The target is the archaeal CRISPR type III-B/RAMP module-associated protein Cmr5.

Target sequence: MQSFSKILLNKQYARIGDGVSNLIYSLALFTATGEVKKTKLPGSILATALKASGLRSRLPSRQDKYGLSDAAEALIGYAWLKGKIEIKDVAISIASLINSKVPLKDNFENLVLGFTLLLKKVVEELSKEVE

Starting minibinder sequence: SLLARLLKNVKYFADLSEDEIDYIIDIIKEEAKKEGFSTSHLDSIREMLKLMARAMRANPANAKKIEKLAKKGGTSDEDLKKALEKLAQ

Co-folded model of the target and the binder:
């Protein structure tokens, strides 16, 4: 396995992870609410999840919010390519954290928690391969 | 309910220490305030996550009991909390 620092900075993995993350997000919204419209996962959710998962220390210190979001997407993209993410299962888990009785804007912390847990699980699964 | 939703995700919480839970919640609170989002229920989430972590630490077999509690319909958050407090002893 490549080092986490190398994975987190890989632009191609980030492009793949952008697609994977948004599919997870759209499926989670559909599962929780019965509807999905054209939506995009806010970068602030992924950036916050990266910080909360403890991965910021693996990055150069001058990363801004967009760099942190890209790093989260890179990890998600890499993990999906390695077969460590079942998109439907992850979407169901995140959907279970969404409060469908409030507007989506009031679900920021629930979505951040869901993606934080995904990132921590991915790190755990990928760390098993080092051995 | 919030607790029922958290209980459905118990497998992701089993490896979290109470210190890790505090770190995660504190980061989320800080960033939610910067983005102008409400943080009003994050302390309830923190309390519930810590209770789940204590229950899992008391007996790893509690994971299956917690999953069963999460699947029960009609159980209030207060009843779920009391059940978790008993498991955490």
């Amino acid at each position: 396995m490549q080092s986490f620092s190398k994975i987190l900075l890989n632009k191609q993995y980030a492009r793949i992870g952008d697609g994977v993350s948004n599919l997870i997000y759209s499926l989670a919204l559909f599962t929780a609410t019965g509807e999905v419209k054209k939506t995009k996962l806010p970068g602030s959710i992924l950036a916050t999840a990266l910080k909360a998962s403890g991965l910021r220390s693996r990055l150069p210190s001058r990363q801004d919010k967009y760099g942190l979001s890209d790093a989260a997407e890179a990890l998600i993209g890499y993990a999906w390519l390695k077969g460590k993410i079942e998109i439907k299962d992850v979407a169901i888990s995140i959907a279970s954290l969404i409060n469908s009785k409030v507007p989506l804007k009031d679900n920021f912390e629930n979505l951040v928690l869901g993606f934080t847990l995904l990132l921590k699980k991915v790190v755990e699964e990928l760390s098993k391969e080092v051995e | 309910s919030l607790l029922a939703r958290l209980l459905k995700n118990v497998k992701y919480f089993a490896d979290l220490s109470e210190d890790e839970i505090d770190y995660i919640i504190d980061i989320i609170k800080e960033e939610a305030k910067k983005e102008g989002f409400s943080t009003s229920h994050l302390d309830s989430i923190r309390e519930m996550l810590k209770l789940m972590a204590r229950a899992m630490r008391a007996n790893p077999a509690n994971a299956k009991k917690i999953e069963k509690l999460a699947k029960k319909g009609g159980t209030s958050d207060e009843d779920l909390k009391k059940a978790l407090e008993k498991l955490a002893q």

Every structure and binding outcome here comes from a prediction model, and none has been measured.

## Variant 1

We begin with E35→R, in the binder's second helix, where the glutamate rests against the target's F108. The swap is predicted to strengthen binding, so this variant becomes the incumbent, our best design so far. Arginine keeps the same contact. Its long side chain may suit an aromatic ring better, but the contacts alone don't explain the gain.

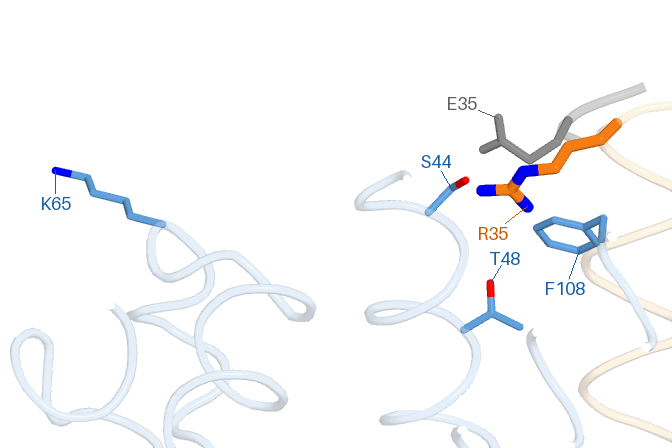
E35→R near the target's S44, T48, K65 and F108, with the old side chain gray, the new one orange and target residues blue. In every panel, a dashed line is a polar contact in that particular model; a bond that most other predictions lack is treated as absent in the text.

## Variant 2

Next comes L42→F in the third helix, at a leucine lying against the target's E109. The result is a predicted loss, and leucine stays. Phenylalanine reaches the same glutamate and nothing new, so perhaps the ring adds bulk that this spot cannot use.

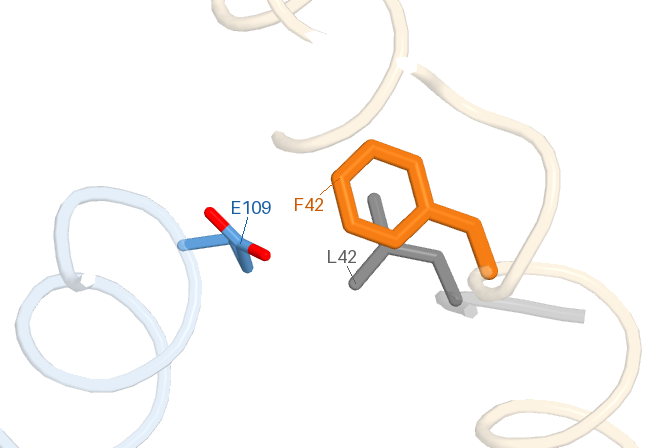
L42→F beside the target's E109.

## Variant 3

I27→T changes a second-helix residue that touches the target's K51 and A52. This variant is predicted to bind more tightly and becomes the incumbent.

Threonine keeps both partners. Elsewhere, the binder's A14, F37 and I45 pick up the target's E124, K105 and L113, respectively. Binder Y12 leaves target L117, and binder D15 moves away from the like-charged E124. The smaller side chain may let the whole binder settle differently.

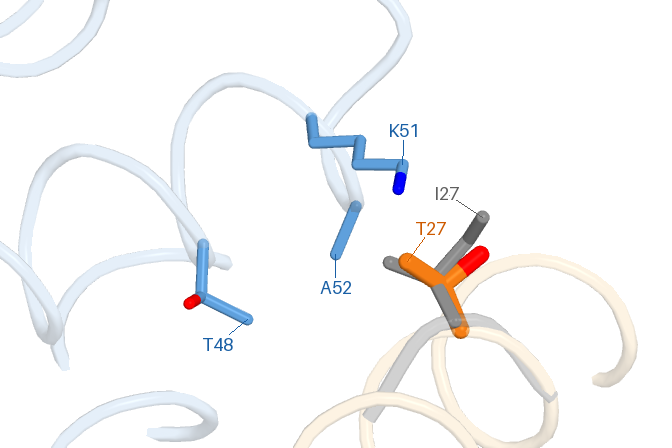
I27→T with the target's T48, K51 and A52.

## Variant 4

One turn along, E31→A removes a glutamate that touches the target's T48 and F108 and forms a salt bridge with its K51. Predicted binding is essentially unchanged, and we keep the incumbent. Alanine holds only F108, but the binder's K34 no longer sits close to K51. Either that relief offsets the lost bridge, or the bridge was worth little.

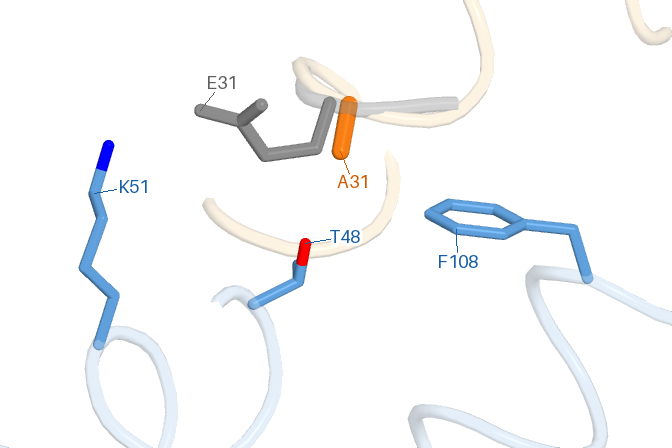
E31→A with the target's T48, K51 and F108.

## Variant 5

Now we try Y12→L/E20→D/Y23→L. In the first helix, Y12 hydrogen-bonds to the target's D89 and lies against D89 and S93. In the second, E20 pairs with the target's K120, and Y23 touches its A52. Together the swaps make no real difference to predicted binding, and none is kept.

L12 retains only S93, D20 keeps the salt bridge while also packing against K120, and L23 still meets A52. A flat result could conceal swaps pulling in opposite directions.

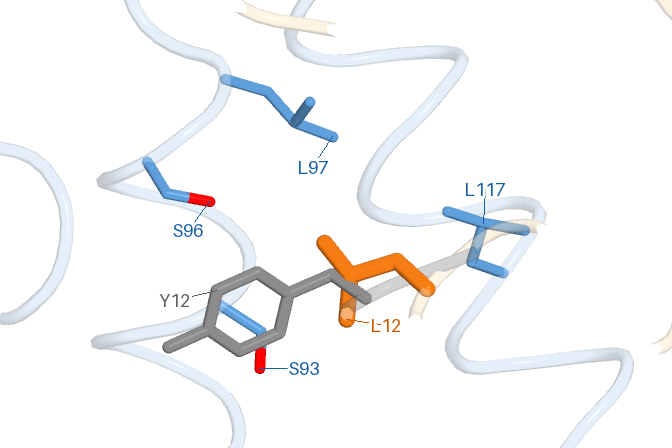
Y12→L with the target's S93, S96, L97 and L117, the old binder laid onto the new pose.

## Variant 6

In F13→E/Y23→K/E31→I, the outgoing residues touch the target's L117, its A52, and its T48, K51 and F108, respectively. The predicted loss is large, so the incumbent stands.

E13 only grazes L117 and K121, K23 finds no stable partner, and I31 keeps the packing without the salt bridge. Putting charges against nonpolar side chains is a plausible cost, though we can't single out one swap.

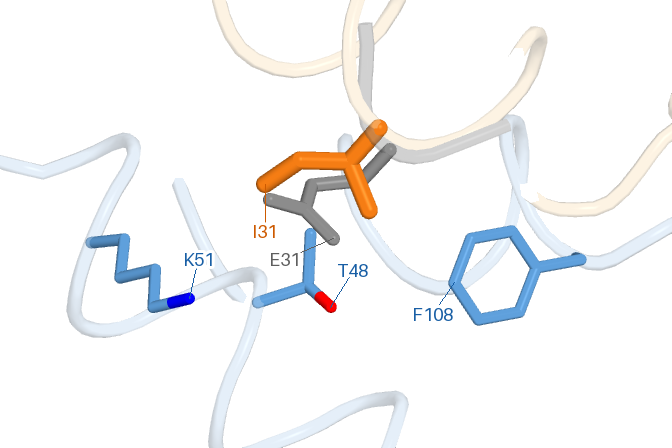
E31→I with the target's T48, K51 and F108.

## Variant 7

I45→L rearranges the branching of a third-helix side chain that contacts the target's L113. It is predicted to weaken binding and is dropped. Leucine still reaches L113, but the binder's F37 loses the target's K105. Side-chain shape here may help position the neighboring loop.

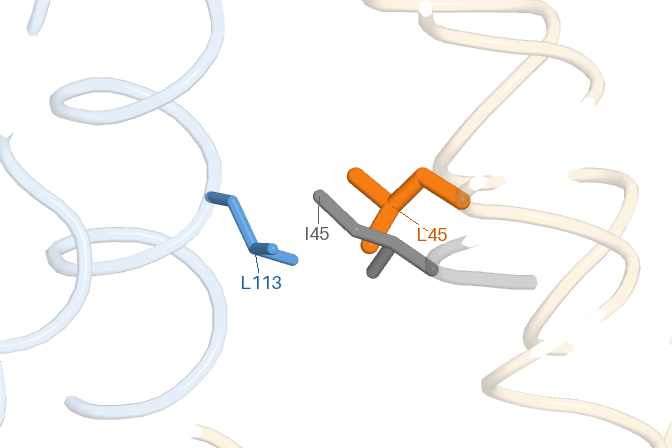
I45→L beside the target's L113.

## Variant 8

L16→G strips the side chain from a residue in the loop after the first helix, where leucine lies against the target's K120. This variant is predicted to bind far more weakly, and we keep L16.

Glycine makes no lasting contact, and the binder's N9 loses its hydrogen bond to the target's S96. Leucine probably covers the hydrocarbon stem of K120, and glycine may also loosen the loop.

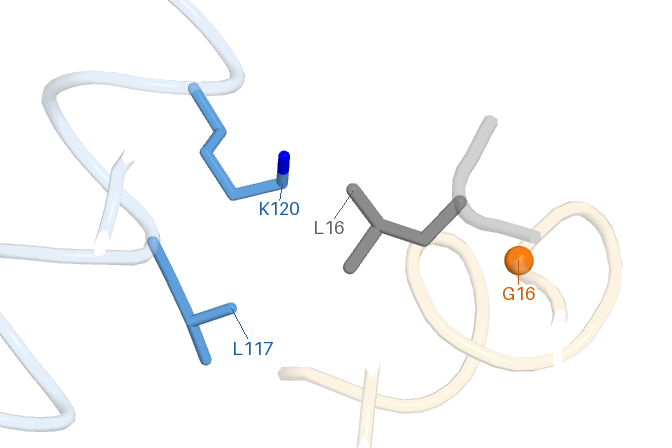
L16→G with the target's L117 and K120.

## Variant 9

E20→D/Y23→L/L49→M revisits the binder's contacts with target K120 and A52, and changes a third-helix leucine that has no regular target partner. We get a large predicted gain, and all three swaps enter the incumbent.

D20 both packs against K120 and pairs with its charge, L23 keeps A52, and M49 reaches the target's L113 as binder I45 lets go of it. Binder Y12 also regains target L117. Methionine's flexible reach is an appealing explanation, but this set also differs from variant 5 in retaining Y12, so the credit stays shared.

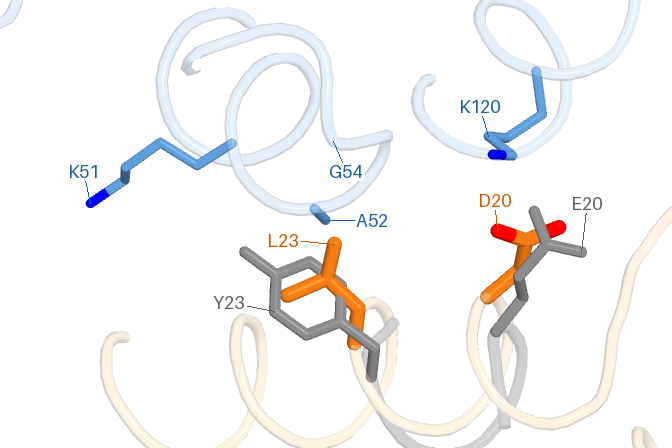
Y23→L and E20→D with the target's K51, A52, G54 and K120.

## Variant 10

Here Y12→L comes alone. The tyrosine now hydrogen-bonds to the target's S93 and lies against S93, L117 and K121. The swap is predicted to weaken binding sharply and is set aside.

Leucine keeps S93 and L117 but loses the hydrogen bond and K121, so tyrosine's length and hydroxyl may both help. A similar cost could have masked a benefit in variant 5.

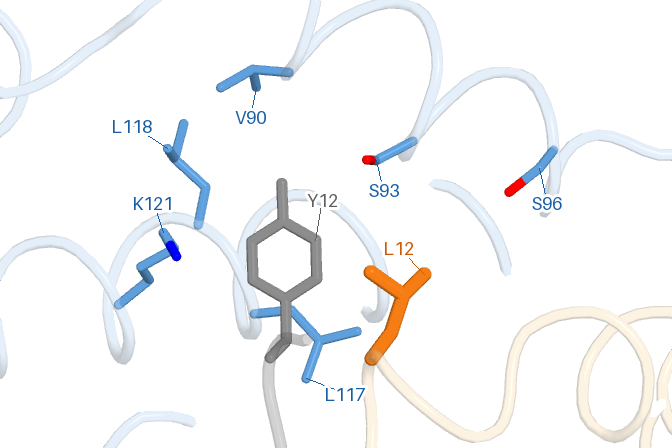
Y12→L with the target's S93, S96, L117 and K121.

## Variant 11

I28→P alters a second-helix residue nestled against the target's E109, V112 and L113. A large predicted loss follows, and I28 remains. The model cannot place this binder reliably, so we have no new contacts to read. Proline lacks the backbone hydrogen a helix needs, and probably distorts this one while removing a well-fitted hydrophobic side chain.

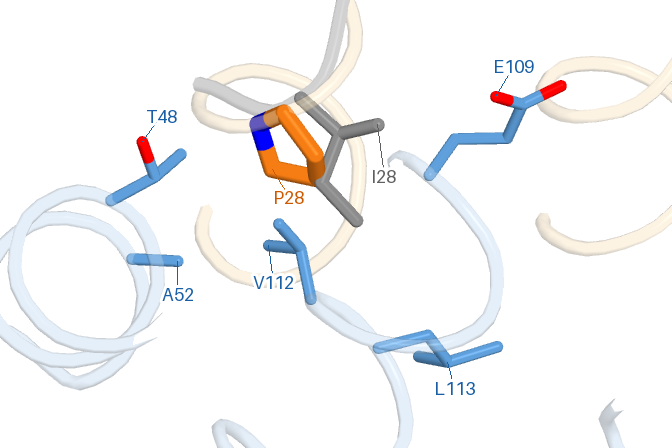
I28→P with the target's E109, V112 and L113.

## Variant 12

Consider Y12→K/D15→N/E31→Y. Binder Y12 spans the target's S93, L117 and K121, the loop residue D15 touches the like-charged E124, and E31 meets T48, K51 and F108. Binding is predicted to be much weaker, and nothing carries forward.

K12 keeps S93 and L117 and hydrogen-bonds to S96, but loses K121. N15 loses touch with the target, and Y31 lies against S44 and F108 with no salt bridge. Any relief of repulsion at E124 seems outweighed, perhaps by placing a positive charge beside L117.

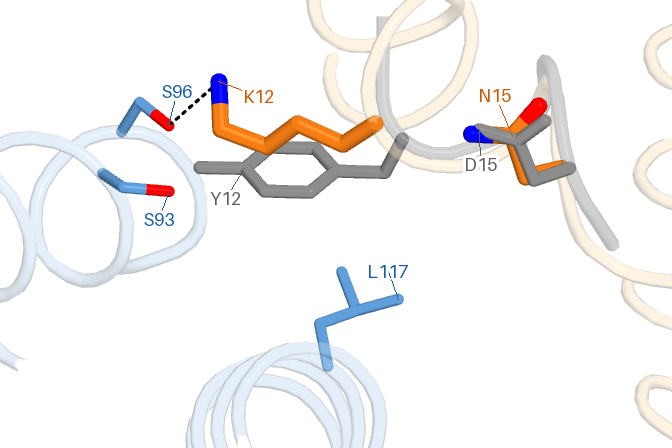
Y12→K and D15→N with the target's S93, S96 and L117, the old binder laid onto the new pose.

## Variant 13

With I24→D/R35→Q/T39→N, we change a second-helix isoleucine resting on the target's T116, the arginine on its F108 and near its K65, and a loop threonine that just brushes its E109. The incumbent survives, as the predicted loss is severe. No trustworthy pose emerges. Burying aspartate where isoleucine sat is a likely problem, though the other swaps may contribute.

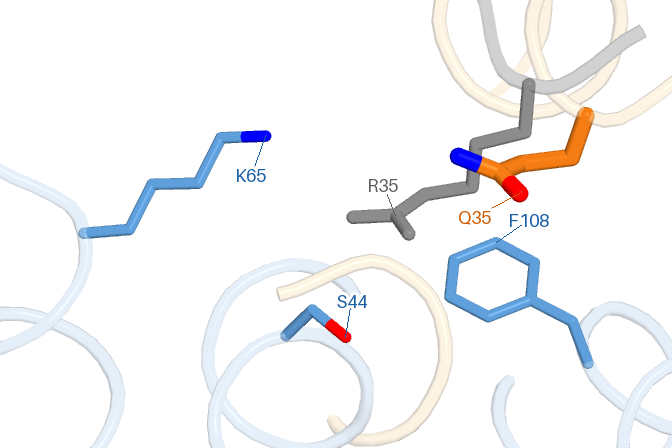
R35→Q with the target's S44, K65 and F108, the variant laid onto the earlier design's pose.

## Variant 14

Next is N9→Q/E31→M/A32→R. In the first helix, N9 hydrogen-bonds to the target's S96. In the second, E31 meets T48, K51 and F108, while A32 touches E109. This combination is predicted to bind much more weakly and is discarded.

Yet Q9 adds packing and a hydrogen bond to the backbone of target S93, and R32 forms a salt bridge with E109. Meanwhile, M31 gives up the K51 bridge, and binder T27, I28 and F37 lose target K51, L113 and F108, respectively. The longer side chains may push the second helix out of place.

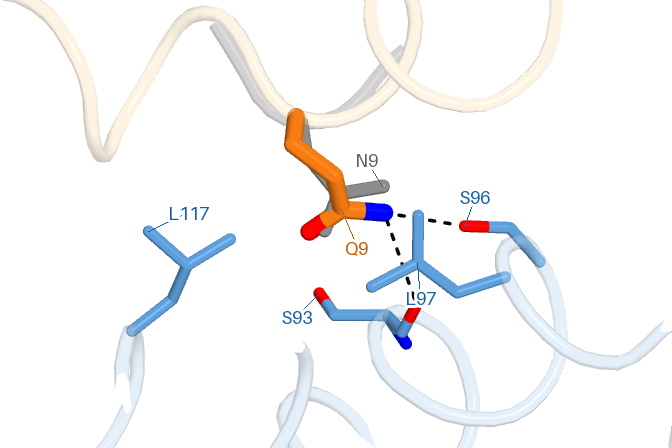
N9→Q with the target's S93, S96, L97 and L117.

## Variant 15

Y12→F/I28→V/E31→Y changes the tyrosine bonded to target S93, the isoleucine against E109, V112 and L113, and the glutamate paired with K51. The outcome is a large predicted loss, leaving the incumbent in place.

F12 loses the hydrogen bond and trades K121 for L118, V28 falls short of L113, and Y31 keeps T48 and F108 without the bridge. Each swap gives something up, so we can't blame the missing hydroxyl alone.

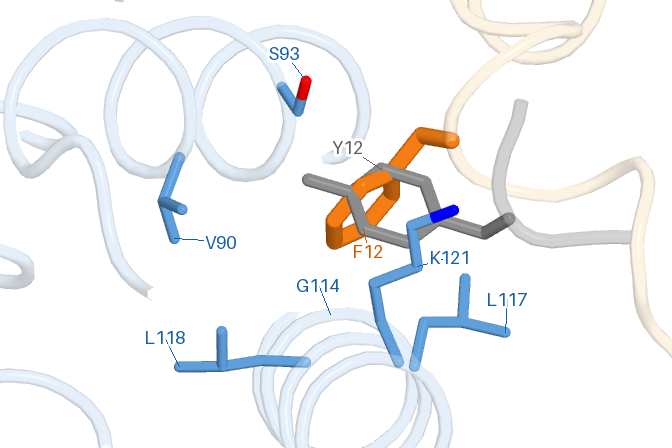
Y12→F with the target's S93, L117, L118 and K121.

## Variant 16

L16→A returns to the loop leucine that covers the target's K120. The swap is predicted to weaken binding greatly, and leucine stays. Like glycine, alanine makes no stable contact. Since alanine is less flexible than glycine, the missing bulk looks like the common cause.

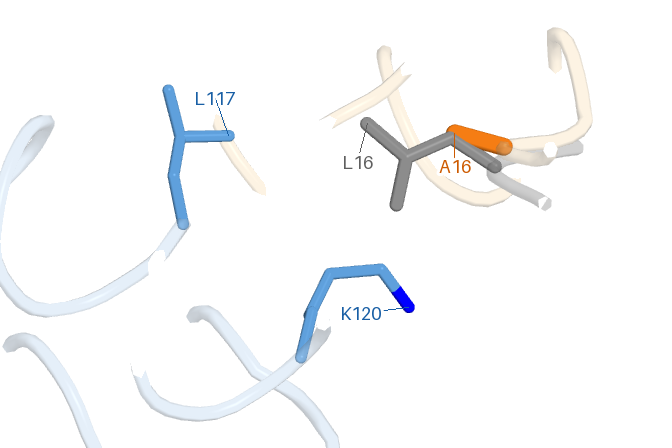
L16→A with the target's L117 and K120.

## Variant 17

F13→Y adds a hydroxyl to the first-helix ring that lies against the target's L117. This brings a steep predicted loss, and we keep phenylalanine. Tyrosine still touches L117, while the binder's distant H41 loses a hydrogen bond to target E109. The hydroxyl may be buried without a partner, but the contacts don't account for so large an effect.

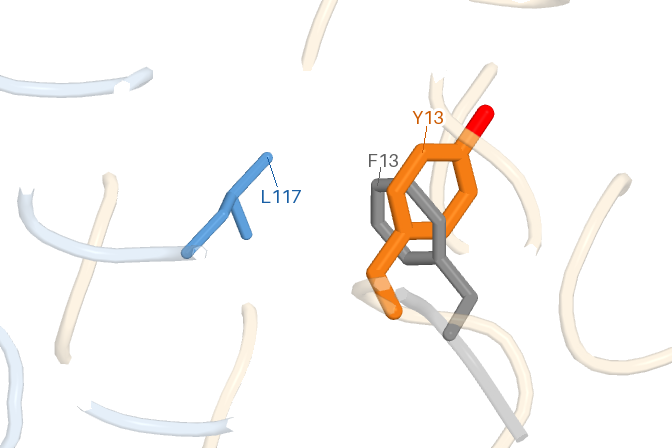
F13→Y beside the target's L117.

## Variant 18

In I21→V/E31→A/F37→H, the second-helix I21 has no consistent target contact, E31 meets the target's T48, K51 and F108, and the loop residue F37 touches F108. The variant is predicted to bind more tightly and takes over as the incumbent.

V21 stays off the target, and A31 keeps only F108. H37 lies against E109 and hydrogen-bonds to it, while binder H41 loses its own bond there. E31→A was neutral earlier, which makes histidine a reasonable candidate for the gain, but it is not tested alone.

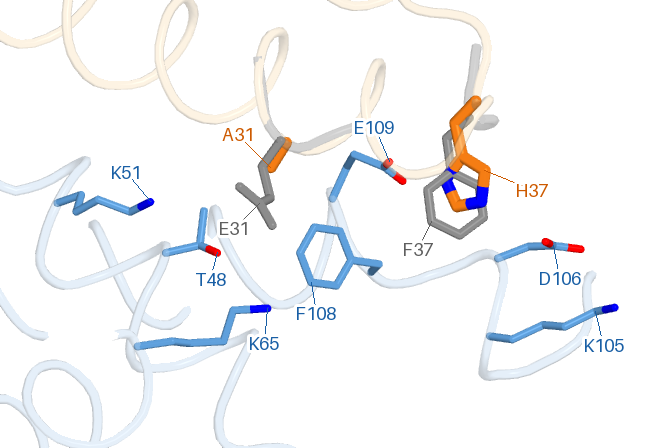
F37→H and E31→A with the target's T48, K51, F108 and E109.

## Variant 19

We apply Y12→L to this incumbent, whose tyrosine touches the target's S93, L117 and K121 without a hydrogen bond. Binding is predicted to weaken, so Y12 stays. Leucine again keeps S93 and L117 but misses K121. With no hydrogen bond to lose this time, the ring's reach appears to matter in itself.

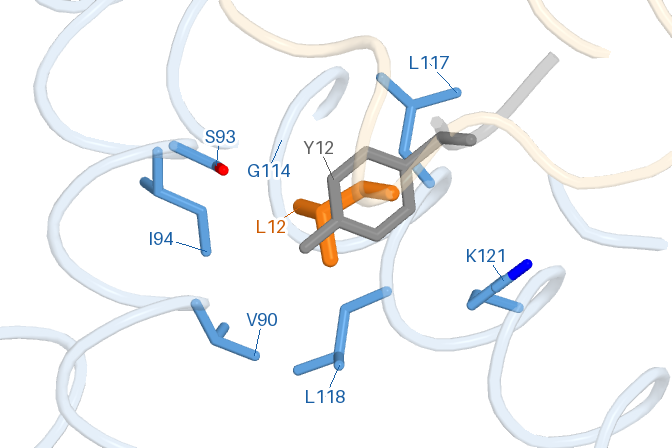
Y12→L with the target's S93, L117, L118 and K121.

## What this target wants

The best design is variant 18, carrying E20→D/I21→V/Y23→L/I27→T/E31→A/E35→R/F37→H/L49→M. It has a confidently modelled interface and a large predicted gain over the start.

Final sequence: SLLARLLKNVKYFADLSEDDVDLIIDTIKEAAKKRGHSTSHLDSIREMMKLMARAMRANPANAKKIEKLAKKGGTSDEDLKKALEKLAQ

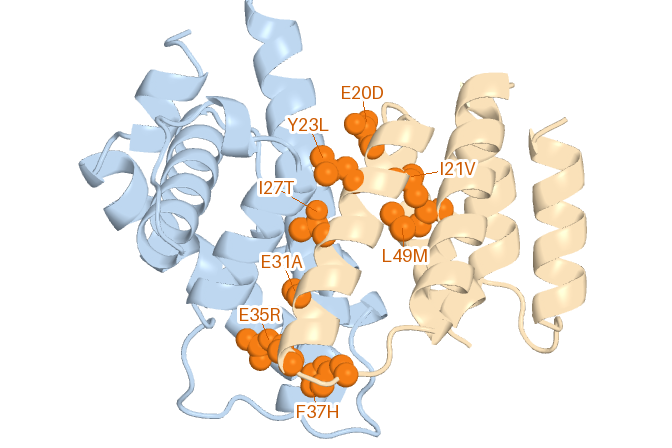
The final complex, with the target pale blue, the binder pale orange and side chains that differ from the start as orange spheres.

The predictions favor a well-fitted, mostly hydrophobic center. The binder's Y12 spans target S93, L117 and K121, its F13 sits on L117, and its L16 covers K120. Along the second helix, I24 meets target T116 and I28 meets V112 and L113. In the third, isoleucine is preferred to leucine at 45, and M49, adopted as part of a group, reaches L113.

Around that center, the favored design uses polar side chains. Binder R5 and N9 hydrogen-bond to target S96, D20 pairs with K120, H37 bonds to E109, and R35 lies on F108 while bonding to S44. Threonine suits position 27, and alanine is enough at 31, where the salt bridge to K51 appears dispensable.

The predictions argue against leucine at 12, a hydroxyl on the ring at 13, small residues at 16, proline at 28 and phenylalanine at 42. More tentatively, because those swaps came in groups, they disfavor charges at 13 or 24 and large uncharged residues at 31. Above all, they favor preserving the central fit, even over swaps that add hydrogen bonds or salt bridges.